User: The target is Opacity protein: MLRWLPAVLLGWLVVPLASLYAYDDYDAIHSYVSGGLHHWSSEDSSAQGLKIRFGQQLNAFVGAEMHFAIGGEDPDTETSLDRLFGLYAKFILPLDSFSPYVKLGGTSASLSTAGESSSDFEMSYGLGAEFNITDRFFVDLEYMVYLETATLELEGFTLGIGYRLP

The starting nanobody, numbered sequentially rather than by an antibody scheme, is: QVQLVESGGGLVQPGGSLRLSCAASGFINPATILSWVRQAPGEGFEWVSSISHSGTTYDGDSAKGRFTTSRDDAKNTLYLQMSNLQPEDTGVYYCATFAGYGDFYLVHSWGQGTQVTVSS

Co-folded model of the target and the binder:
């Protein structure tokens, strides 16, 4: 199974388990939004557009996100990203200023080449990190592999700014 | 990485009081909590208490009714006010950053600890 789980579980070896069972931190539960520049790639095409993310952190480690991205055309291939929508689970480690994460979920996206539209849906995965500026504001670097089907390949890199809602 | 420095420990008679301090330098992730953990001589670690970013306190069994945890955000400092101390409270007291849910915990940063000795 996962070789990384022992490292996370070993974090609690310094404190008796029974004493920690009563602990839940409801301050970790929050909503957030982020927006940023989205550089997508599909085979020989790439361009930049905009991506917006809405998230709900359910506890200190697990959240859910909804992603929307649009735009950008590669003029050499005449390929553009018409729309992208995704739903993901986010698994994050809340370190001090730096919080690395992975995401798993599904993406529906549509691309057009020379006016001909093509769309698909597939299971997706990604990784990234949040860099906390204040208690509310963070910078986010994200890499996603959205689609790897026989019809479409789509991946994206996002540099964004996020805000944690009260 | 945040640095945590505990202070305020010492020798006290049974029934006495002490106030421990934990000065934090650096950014503390708001999804984490600051915690007091202690280790008695020859024993394992025992969770004493925690305080969330919003100020909600969580007390372990040994702390209920006797210890009060607080924080001063302006000084970025965590406090543990201990009252009615007994010899079984003797040990090294550490502050640490935790994140937890159910049985899963991440302990990221630790202080060096401060010694508390309760003896007649």
């Amino acid at each position: 199974m996962l070789r990384w789980l022992p490292a996370v579980l070993l974090g609690w070896l310094v404190v008796p388990l029974a004493s920690l069972y009563a602990y839940d931190d409801y301050d970790a539960i929050h909503s957030y939004v982020s927006g940023g520049l989205h550089h997508w790639s599909s085979e020989d095409s790439s361009a930049q557009g905009l991506k917006i993310r809405f998230g709900q952190q359910l506890n200190a480690f697990v959240g859910a996100e909804m992603h929307f991205a649009i735009g950008g055309e590669d003029p050499d291939t005449e390929t553009s990203l018409d729309r992208l929508f995704g739903l993901y689970a986010k698994f994050i480690l809340p370190l001090d200023s730096f919080s690395p994460y992975v995401k798993l979920g599904g993406t529906s996206a549509s691309l057009s080449t020379a006016g001909e539209s093509s769309s698909d849906f597939e299971m997706s995965y990604g990784l990234g990190a949040e860099f906390n500026i204040t208690d509310r504001f963070f910078v986010d670097l994200e890499y996603m592999v959205y689609l790897e089907t026989a019809t479409l390949e789509l991946e994206g890199f996002t540099l964004g700014i996020g805000y944690r809602l009260p | 990485q945040v640095q945590l420095v505990e202070s305020g420990g010492g020798l006290v008679q049974p029934g006495g009081s002490l106030r421990l301090s934990c000065a934090a330098s650096g950014f503390i992730n708001p999804a984490t909590i600051l915690s007091w953990v202690r280790q008695a001589p020859g024993e394992g670690f025992e969770w004493v208490s925690s305080i969330s970013h919003s100020g909600t306190t969580y007390d372990g069994d040994s702390a209920k009714g006797r210890f009060t945890t607080s924080r001063d955000d302006a000084k970025n400092t965590l406090y543990l006010q201990m009252s009615n101390l007994q010899p079984e409270d003797t040990g090294v007291y550490y502050c640490a950053t935790f994140a937890g849910y159910g049985d899963f915990y991440l302990v990221h940063s630790w202080g060096q600890g401060t010694q508390v000795t309760v003896s007649s």

All structures and binding effects here are computed, not measured.

Binder Gly100 in CDR3 grazes target Tyr23, Ala60 and Phe61. Does G100L push predicted affinity up or down?

Advisor: Down. The binder can no longer be placed reliably, perhaps because this loop needs glycine's small size or flexibility. The starting design remains the parent sequence.

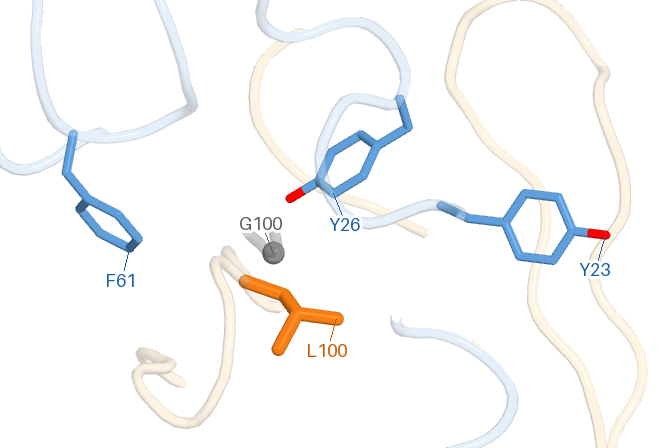
G100L near target Tyr23, Tyr26 and Phe61, with the old side chain gray, the new one orange and target residues blue. In every panel, a dashed line is a polar contact in that particular model; the text counts only contacts that most of the models share.

User: Binder Gly102 skims target Leu20 and Asp24. If I introduce G102R, does predicted binding go down?

Advisor: No, it holds about steady. Arginine finds no lasting partner, which probably explains the lack of benefit. The parent sequence stays.

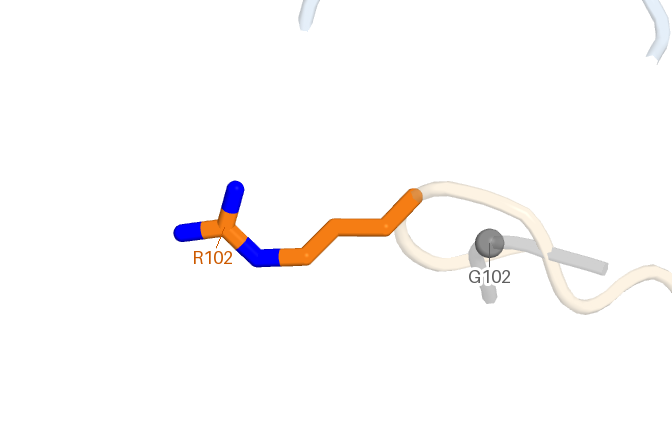
G102R, with no target residue close enough to draw.

User: Binder Ala31 in CDR1 lightly touches target Ala28, Ala60 and Pro94. Before I order A31R, is it expected to hurt binding?

Advisor: No, it is predicted to help, and joins the parent sequence. In a shifted pose, arginine forms a salt bridge with target Glu130, hydrogen-bonds to Gln57, makes a backbone hydrogen bond to Tyr26, and lies against Ala60, Ile92 and Pro94. Its long stem and charged tip seem to suit this mixed patch, despite the target's positive Lys90 and Arg164 nearby.

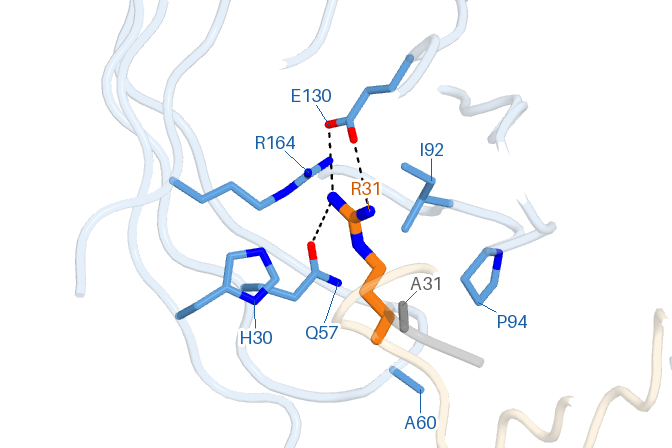
A31R among target Gln57, Ala60, Ile92, Pro94 and Glu130.

User: Binder Arg31 holds that network, while Phe104 brushes target Phe61. Should R31F+F104Y be considered a downgrade from the parent sequence?

Advisor: Yes, a large predicted downgrade, with no dependable pose. Phenylalanine cannot form the salt bridge, a likely cause, though the added hydroxyl at 104 could contribute.

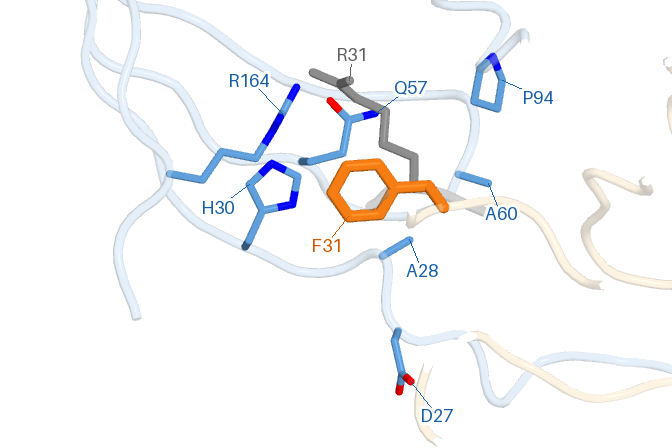
R31F near target Gln57, Ala60 and Pro94.

User: R31P+I33V replaces the same arginine and binder Ile33, which rests on target Tyr26. Does modelled affinity move up or down?

Advisor: Far down, and no convincing complex emerges. Proline removes the charge and constrains the backbone, while valine shortens a packing side chain. Either could be responsible.

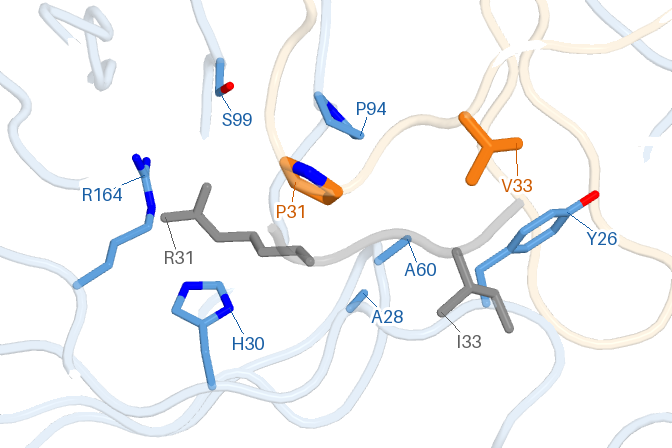
R31P+I33V near target Tyr26, Ala60 and Pro94.

User: Binder Phe27 lies against target Asn132 and Thr134, and binder Phe98 against target Leu20, Tyr23 and Tyr26. With F27Q+F98A, does predicted binding drop?

Advisor: Yes, sharply, and the binder's placement becomes uncertain. Removing both rings probably costs too much packing, but this step cannot separate their effects.

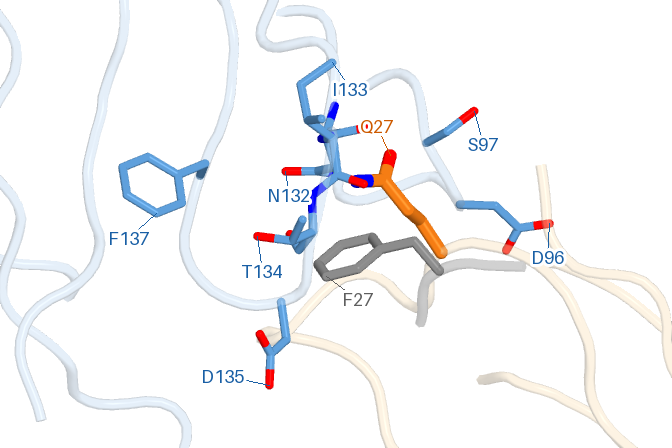
F27Q laid onto the earlier pose, near target Asp96, Asn132 and Thr134.

User: R31M+F104L changes the binder residues that pair with target Glu130 and brush Phe61. Before I order it, does it hurt predicted binding?

Advisor: Yes, predicted binding suffers badly. The pose shifts, with methionine against target His30, Gln57 and Pro94, and leucine still grazing Phe61. Length without charge seems insufficient at 31, although the second substitution clouds that inference.

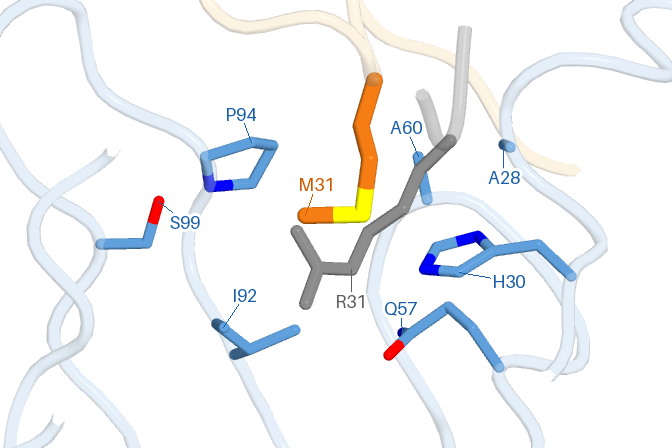
R31M beside target His30, Gln57 and Pro94.

User: F27L+F98W alters the binder rings beside target Asn132 and Tyr23, respectively. Should it count as a downgrade?

Advisor: Yes, a predicted downgrade. Leucine contacts target Asn132, Ile133 and Thr134. Tryptophan keeps the packing on target Leu20, Tyr23 and Tyr26 but loses phenylalanine's backbone hydrogen bond to Tyr26 as the pose moves. The larger ring may fit less well, though either substitution could be at fault.

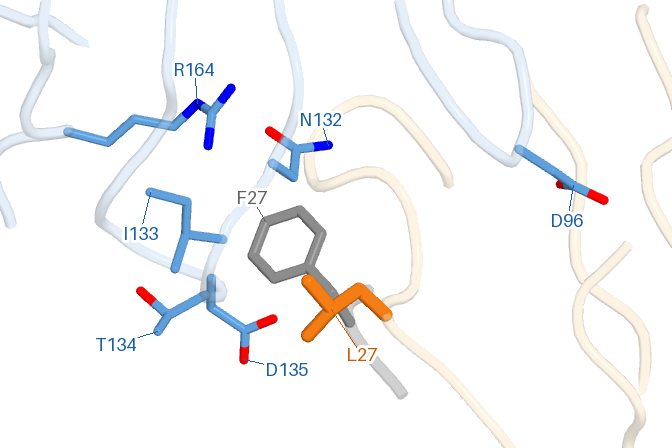
F27L beside target Asn132, Ile133 and Thr134.

User: Binder His53 in CDR2 has no stable contact, and Phe104 only skims target Phe61. Which way does H53Y+F104G push computed affinity?

Advisor: Steeply down, leaving no trustworthy pose. The sparse original contacts do not explain a loss this large.

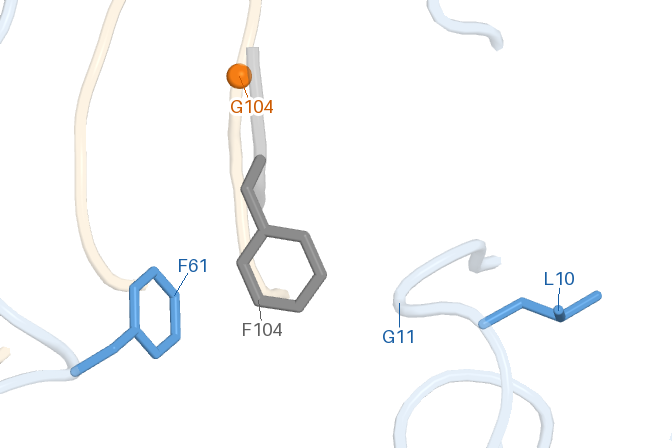
F104G laid onto the earlier pose, near target Leu10, Gly11 and Phe61.

User: Binder Phe98 sits against target Leu20, Tyr23 and Tyr26. If I introduce F98M alone, does predicted binding go down?

Advisor: Yes, it drops greatly. The binder shifts, and methionine makes only a backbone hydrogen bond to target Tyr23. A flexible chain apparently cannot replace the ring's packing against those tyrosines.

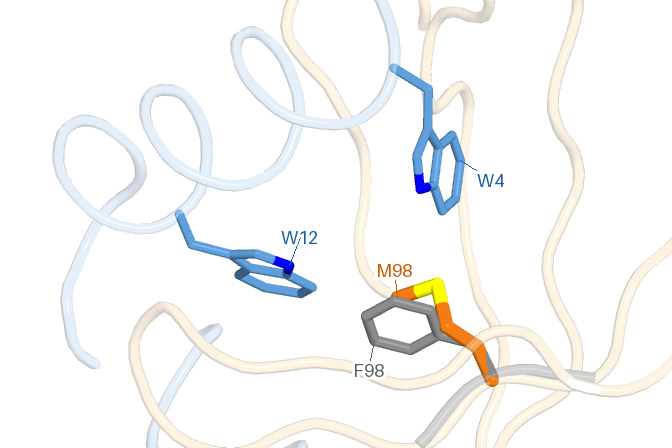
F98M near target Trp4 and Trp12, with the old binder laid onto the new pose.

User: Binder Ile33 still leans on target Tyr26. Before I order I33F, is it expected to hurt binding?

Advisor: Yes, predicted binding suffers severely. Phenylalanine meets target Tyr23 and Asp25 instead, and binder Trp47 loses its contact with Tyr23. The rigid ring may be too bulky here, forcing the pose to move.

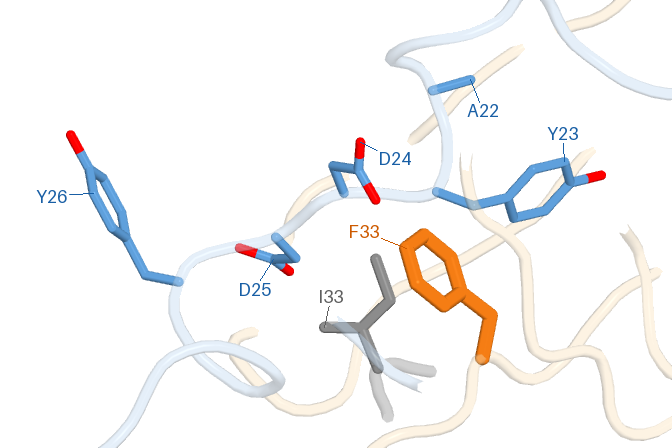
I33F beside target Tyr23, Asp25 and Tyr26.

User: I28P+I33M replaces that same isoleucine and binder Ile28, which has no steady partner. Is it a downgrade from the parent sequence?

Advisor: No, a predicted upgrade, and both substitutions carry forward. In the adjusted pose, proline rests on target Asp96 and methionine on Asp25, while binder Ser52 and His53 gain hydrogen bonds to target Asp27. Proline may steady CDR1, and methionine may bend where phenylalanine cannot, but neither earns the credit alone.

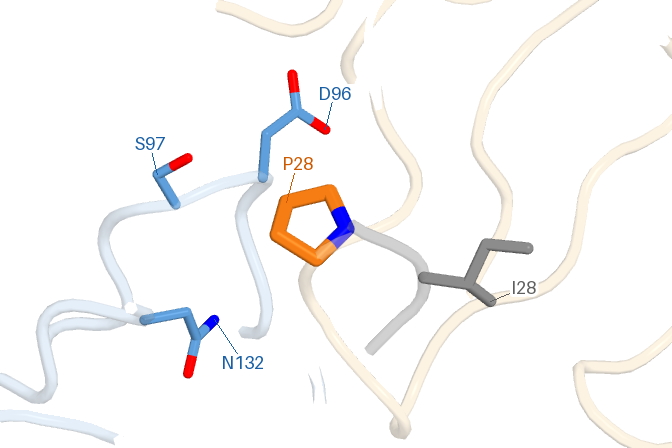
I28P near target Asp96, Ser97 and Asn132.

User: Binder Thr32 contacts target Pro94, and binder Phe98 now rests on target Tyr23. Does T32P+F98L send predicted affinity up or down?

Advisor: Far down, with no reliable placement. Proline might distort CDR1, or leucine might be a poor replacement for the ring.

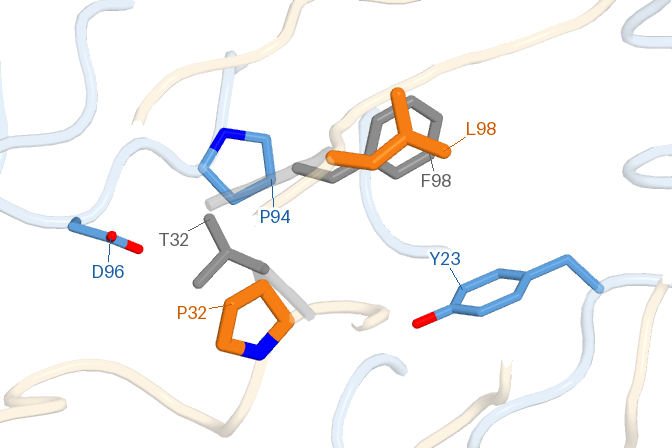
T32P+F98L near target Tyr23, Pro94 and Asp96.

User: Binder Ser54 hydrogen-bonds to target Asp27, while binder Val107 has no lasting contact. With S54K+V107A, does predicted binding go down?

Advisor: No, it goes up, and both join the parent sequence. Lysine lies against target Asp27, which gains a hydrogen bond from binder Thr56, and binder His53 now meets target Asp135. Positive charge plausibly suits this acidic stretch, although no salt bridge appears. Alanine finds no steady partner but could act through loop shape.

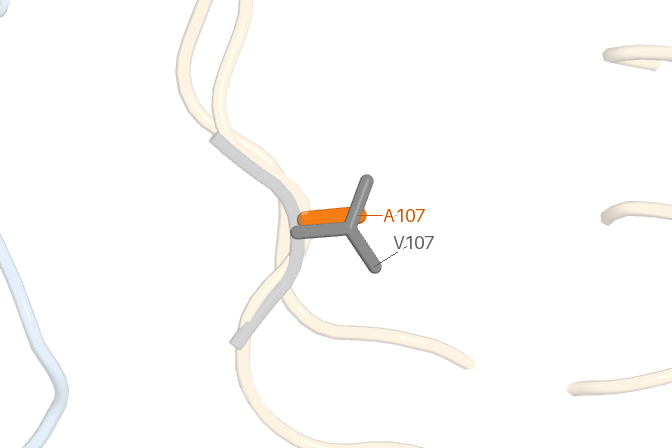
V107A, with the old binder laid onto the new pose and no target residue close enough to draw.

User: Binder His53 touches target Asp135, and binder Tyr58 grazes target Asp25 and Tyr26. Before I order H53R+Y58Q, does it hurt predicted binding?

Advisor: Yes, predicted binding suffers greatly. Arginine holds no stable contact, while glutamine meets target Tyr23 and hydrogen-bonds to the backbone of Asp24. Losing the Asp135 contact, along with binder Thr97's hydrogen bond to target Asp96, may outweigh those gains.

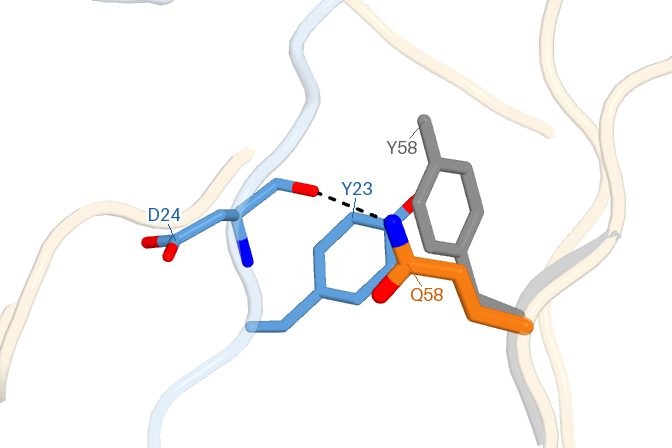
Y58Q near target Tyr23 and Asp24, with the old binder laid onto the new pose.

User: Which design comes out best?

Advisor: A31R+I28P+I33M+S54K+V107A is predicted to be far better than the start, with moderate confidence in its interface: QVQLVESGGGLVQPGGSLRLSCAASGFPNPRTMLSWVRQAPGEGFEWVSSISHKGTTYDGDSAKGRFTTSRDDAKNTLYLQMSNLQPEDTGVYYCATFAGYGDFYLAHSWGQGTQVTVSS

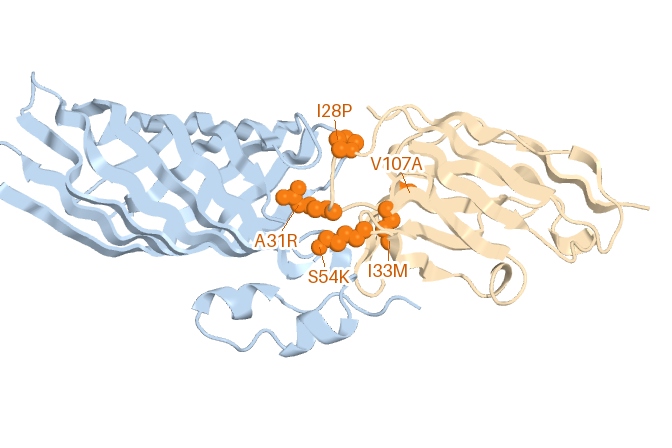
The final complex, with the target pale blue, the binder pale orange and side chains changed from the start as orange spheres.

User: What does this target want from a binder?

Advisor: The predictions most clearly favor arginine at binder position 31, reaching along target Ile92 and Pro94 to Gln57 and Glu130. They also favor proline at 28 with flexible methionine at 33, and lysine at 54 with alanine at 107, though only as pairs.

In the modelled interface, binder hydroxyls meet target acids: Ser52 and Thr56 bond to Asp27, and Thr97 and Ser109 to Asp96. The binder's Ala99, Tyr101 and Phe104 cover target Phe61, while its Leu106 and His108 cover target Leu95.

The predictions favor keeping binder Phe98, even though it lacks a steady contact in the final pose. They argue against leucine at 100, phenylalanine at 33 and, from paired substitutions, removing the charge at 31 or enlarging His53.